Side-chain swaps in a minibinder against a Roadblock/LAMTOR2 domain

How does a binder hold a surface made largely of small or greasy side chains, with polar loops at its rim? That was the problem posed by a Roadblock/LAMTOR2 domain-containing protein from Gammaproteobacteria, where the site spanned alanine-rich strands, a helix and the neighbouring loops. All structures and outcomes here came from computational prediction and assessment of the interface, with nothing measured.

Target sequence: MGSTAGSVNAAAAITSDGMIIASVLQDGVDADRFAAMSASLLALAEREINEIQRGRLRQLLIEGTEGAVLLVQAGSDAVLAVSAEPNALIGKVFLEARRAAGKLQECLADGE

Starting 94-residue binder: MSLVEKYKKRLEEYLNKSAKDYTENDLIDFLNFIIDAAENVKKELAKNPGDKDFKKLFKLLKIVFIVFEIFIQEKYPDDKKLQKLIEKVLKKLQ

Each mutant was made from the best binder so far, called the parent, and compared with it. Swaps always refer to binder residues.

1. The prediction for V67K was that binding went sharply down. Val67, in the binder's third helix, had rested against target Ala11 and Ala22, whereas the lysine mutant could not be placed reliably. A long, charged side chain probably found neither room nor a compensating charge on this nonpolar patch.

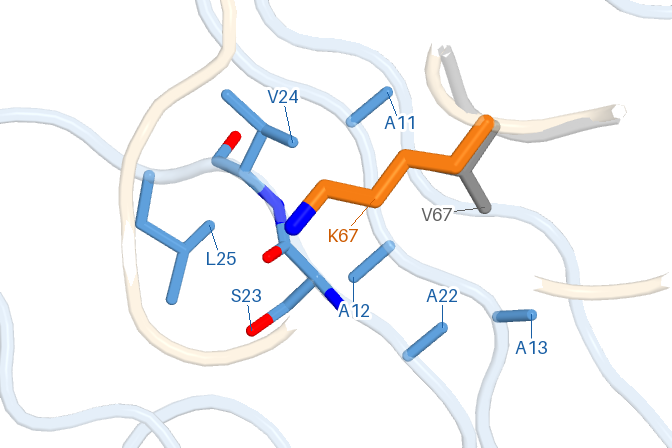
V67K laid onto the parent's pose near target Ala11 and Ala22, with the old side chain gray, the new one orange and target residues blue. Dashes in these pictures mark polar contacts in a single prediction; the discussion ignores those that don't recur across predictions.

2. When K59R was introduced, predicted binding was essentially unchanged. In the third helix, lysine had only grazed the target's C-terminal region, while arginine leaned on target Cys107 and Leu108. Binder Ile66 meanwhile lost contact with target Leu104, and the parent was kept.

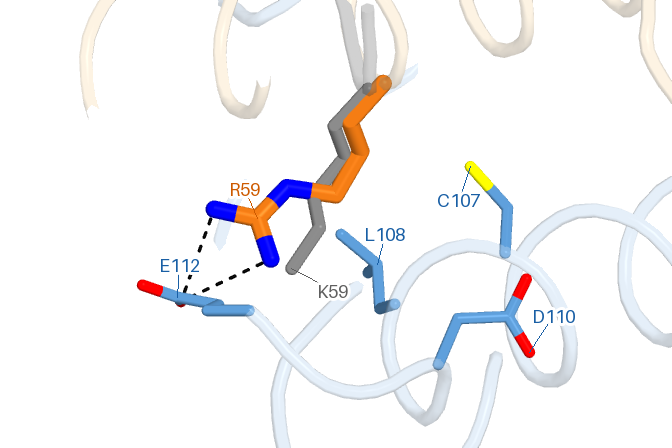
K59R beside target Cys107, Leu108, Asp110 and Glu112.

3. L15Q rendered the binder more potent in the prediction. Leucine in the first helix had skimmed target Ala22, Ser23 and Val24. Glutamine settled against Ala22 and hydrogen-bonded to the Ser23 backbone, suggesting that this strand offered a polar partner that a hydrocarbon could not use. This mutant became the parent.

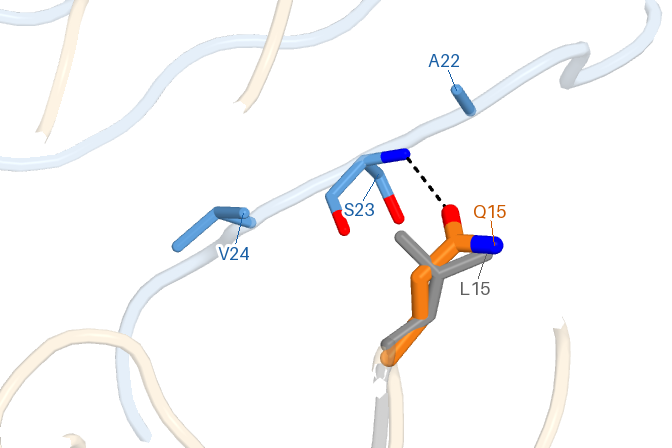
L15Q beside target Ala22, Ser23 and Val24.

4. For Q15W, the computed verdict was a badly impaired binder. Tryptophan kept the contact with target Ala22 but gave up the hydrogen bond to Ser23. That loss, perhaps compounded by the bulk of the ring, was the likely cost, and binder Gln15 stayed.

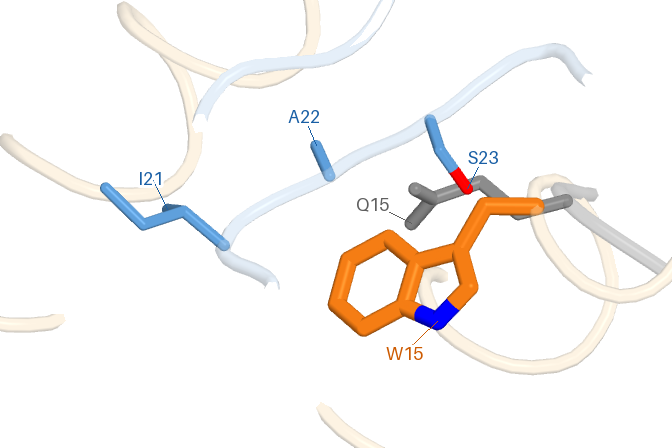
Q15W near target Ile21, Ala22 and Ser23.

5. S18N+K59D+F68T+I70L yielded a binder expected to grip far less firmly. Binder Asn18, in a loop, still hydrogen-bonded to target Asp27, now through the target's backbone. In the third helix, Asp59 and Thr68 scarcely reached target Cys107 and Val24, which their predecessors had pressed against. Binder Leu70 shifted from target Ala11, Leu80 and Ala100 to Val82 and Glu96. Poorer nonpolar packing was a plausible cause, though no single swap could be blamed.

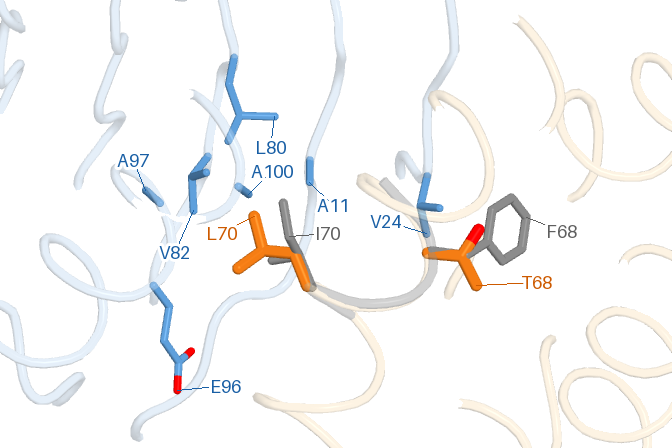
I70L+F68T with target Ala11, Val24, Leu80, Val82, Glu96 and Ala100.

6. The call for E74S was that modelled binding went up. Late in the third helix, glutamate had simply lain against target Val8. Serine kept that contact and hydrogen-bonded to the backbone of target Ser7 and Val8, while binder Ile66 regained target Leu104. A short side chain with a hydroxyl can both donate and accept hydrogen bonds, which probably suited this loop. The swap was carried forward.

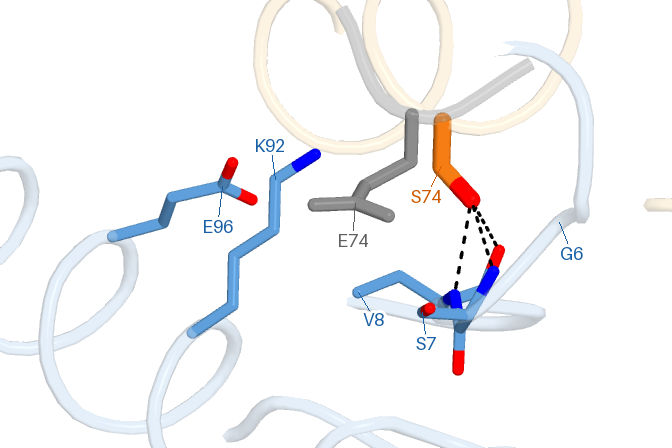
E74S beside target Gly6, Ser7 and Val8.

7. When K59R was introduced into this new parent, computed binding stayed about the same. Lysine had met target Cys107 and bonded to the Asp110 backbone. Arginine reached Leu108 and Gly111 as well, bonding to the Gly111 backbone instead. The wider contact brought no evident benefit, so lysine remained.

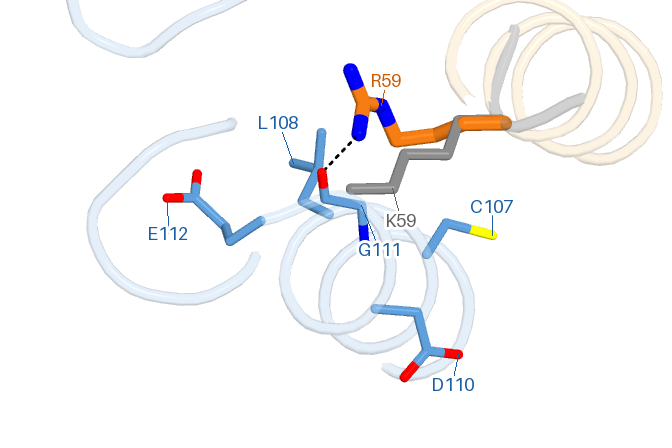
K59R with target Cys107, Leu108, Asp110 and Gly111.

8. Y22N+L60M+F68I+D78M was predicted to render the binder far less potent. Binder Tyr22, in a loop, and Phe68 had both covered target Val24; Asn22 let go and Ile68 only brushed it. The binder's loop also lost its hydrogen bonds to target Leu25 and Asp27. Binder Met60 gained contact with target Ile21, and loop position 78 stayed clear of the target. Removing the aromatic rings may have loosened this whole edge, although their effect was not isolated.

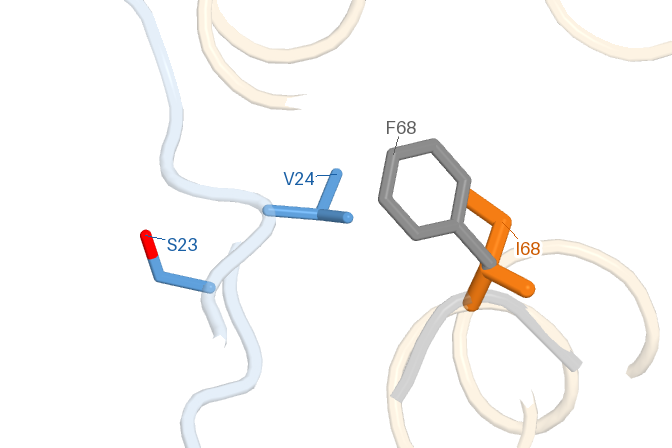
F68I beside target Ser23 and Val24.

9. For S18P+K20E+F71L+L90K, the predicted verdict was an improved binder. In the binder's loop, Pro18 stayed against target Asp27 without serine's hydrogen bond. Binder Glu20 traded lysine's salt bridge with Asp27 for a bond to its backbone and contact with target Gln26. Binder Leu71, in the third helix, kept target Val24 and added Asn9. Proline may have stiffened the loop, but the contacts did not fully explain the gain: Glu20 brought like charge near Asp27, as did fourth-helix Lys90 near target Lys103. All four swaps entered the parent, with none individually credited.

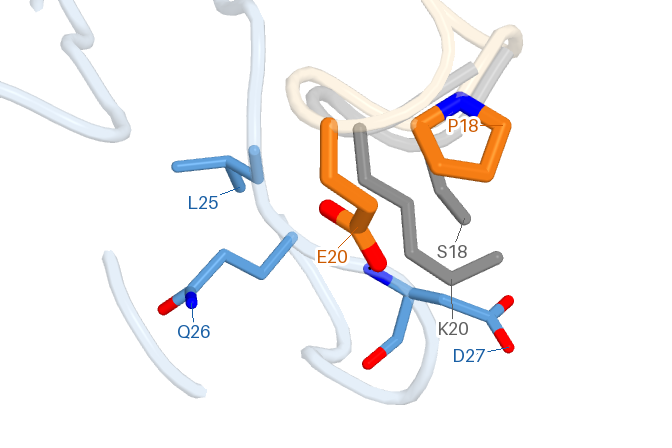
S18P+K20E near target Leu25, Gln26 and Asp27.

10. K55Q yielded a binder modelled to grip about as firmly as the parent. Neither side chain at this third-helix position made lasting contact with the target, which probably explained why removing the charge mattered little. The swap was not kept.

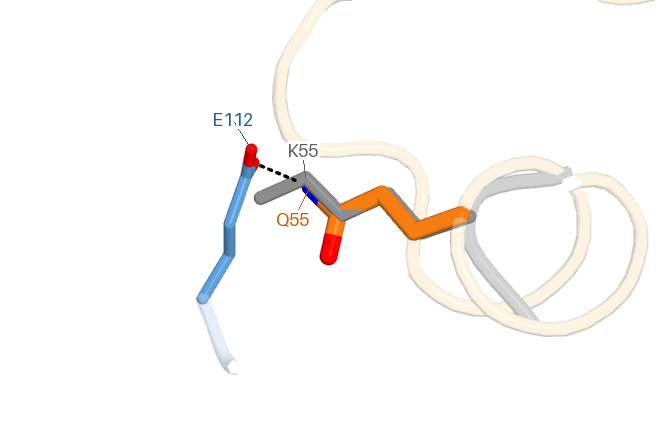
K55Q shown with target Glu112.

11. The prediction for I63V was that binding stayed flat. Isoleucine in the third helix had touched target Ile21, Leu104, Cys107 and Leu108. Valine, one carbon smaller, retained Ile21 and Leu104, suggesting that the further reach was dispensable. The parent stood.

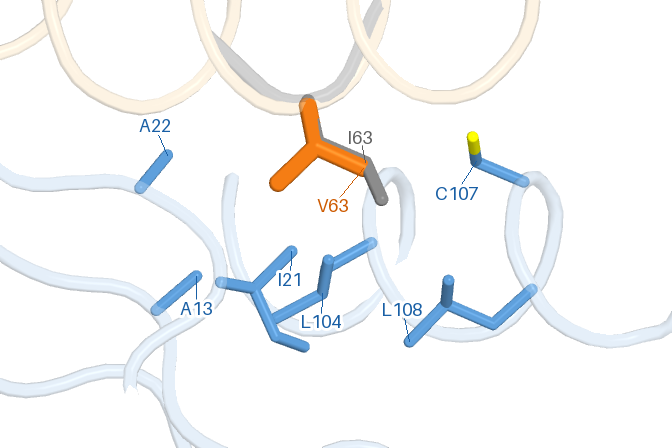
I63V among target Ile21, Leu104, Cys107 and Leu108.

12. When I63T was introduced, predicted binding was left essentially unchanged. Threonine likewise held target Ile21 and Leu104 while releasing Cys107 and Leu108. It shares a beta-branched shape with isoleucine and valine, which may have been enough despite its hydroxyl. Binder Ile63 was retained.

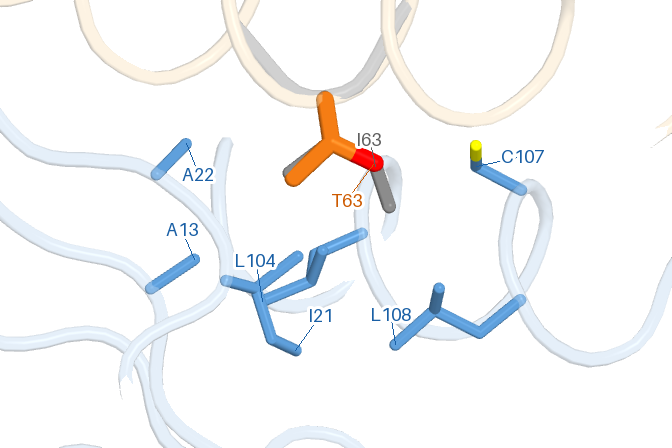
I63T among target Ile21, Leu104, Cys107 and Leu108.

13. V67F+L71Y+S74I+D78F rendered the binder less potent in the model. Binder Phe67 extended valine's contacts to target Val24 and Leu80, while Tyr71 left target Asn9 and Val24 for Ser7 and Val8. Binder Ile74 found new neighbours, including target Val93, but lacked serine's hydrogen bonds, and binder Phe78 made no lasting contact. Binder Gln15 and Pro18 also lost packing. The larger side chains may have displaced the binder, but their separate effects were unresolved.

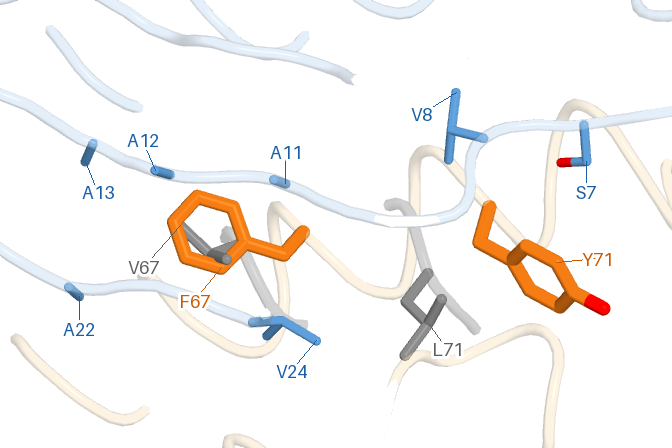
V67F+L71Y with target Ser7, Val8, Ala11, Ala22 and Val24.

14. For I66V, the computed verdict was an equivalent binder. Isoleucine in the third helix had lain along target Lys103, and valine touched both Lys103 and Ala100. Either branched hydrocarbon seemed adequate against this target helix, and the parent was unchanged.

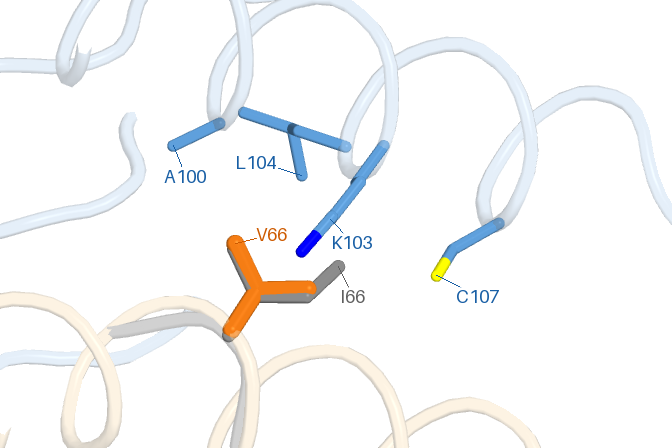
I66V beside target Ala100 and Lys103.

15. D78E yielded a binder expected to grip just as firmly. The swap lengthened a loop side chain while preserving its charge, and neither version engaged the target consistently. It was not carried forward.

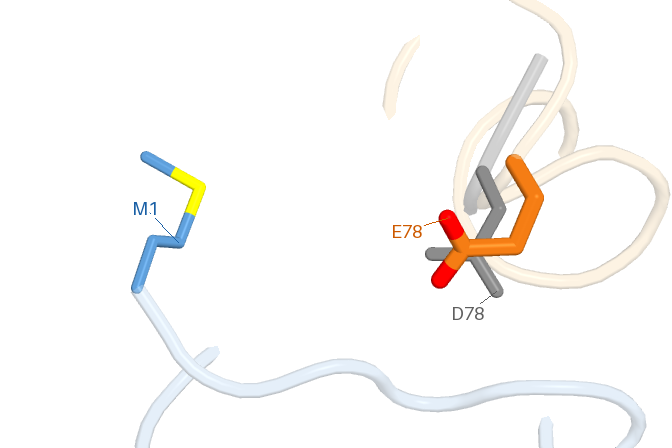
D78E shown with target Met1.

16. The call for L60F+V64K+F68R+K75R was that predicted binding fell steeply. All four swaps lay in the third helix. Binder Lys64 and Arg68 still met target Ala22 and Val24, and the arginine added a bond to the target's Ser23 backbone. Binder Phe60 and Arg75 made only glancing contacts, while Ser74 lost a hydrogen bond to target Gly6. Placing charges against nonpolar residues probably cost more in lost hydration than new bonds repaid, though none of these swaps was tested alone.

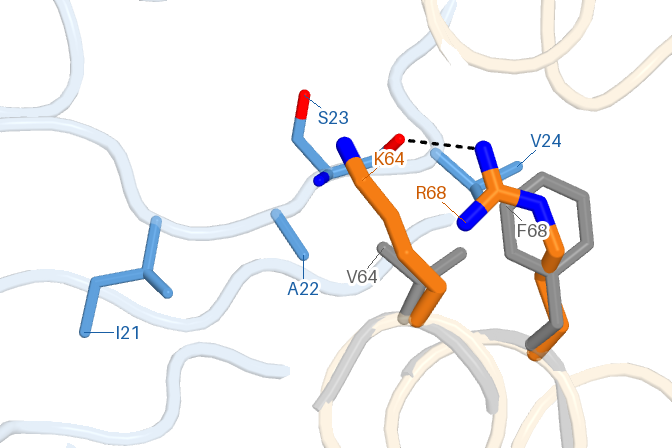
F68R+V64K over target Ile21, Ala22, Ser23 and Val24.

The best design overall was mutant 9, carrying L15Q+S18P+K20E+F71L+E74S+L90K relative to the start. It was predicted to bind far better than the starting binder, with a confidently modelled interface.

Final sequence: MSLVEKYKKRLEEYQNKPAEDYTENDLIDFLNFIIDAAENVKKELAKNPGDKDFKKLFKLLKIVFIVFEILIQSKYPDDKKLQKLIEKVKKKLQ

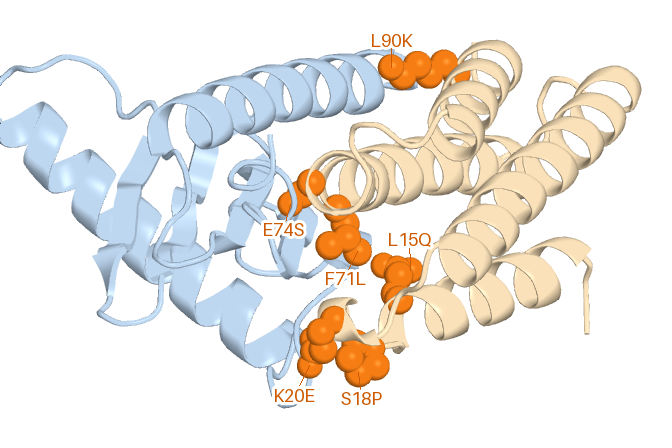
The whole final complex, with the target pale blue, the binder pale orange and side chains that differ from the start as orange spheres.

What did this target want from a binder? The predictions favored a nonpolar face on the third helix, with compact Val67 over the target's alanines, Val64 on target Ala22, and Ile70 against target Val8, Ala11, Leu80 and Ala100. Binder Tyr22, Phe68 and Leu71 gathered around target Val24. Every mutant lacking Phe68 fared far worse, though each carried other swaps too.

At the rim, the predictions favored modestly sized, neutral polar side chains that bonded to the target's backbone: binder Gln15 to target Ser23, and binder Ser74 to the target's Gly6–Val8 loop. Binder Ala19 added a main-chain bond to target Leu25. Binder positions 63 and 66 tolerated smaller branched residues, and mild swaps at 55, 59 and 78 offered nothing. The changes to avoid were lysine at 67 and tryptophan at 15 and, less certainly, charges at 64 and 68 or added bulk at 67, 71 and 74.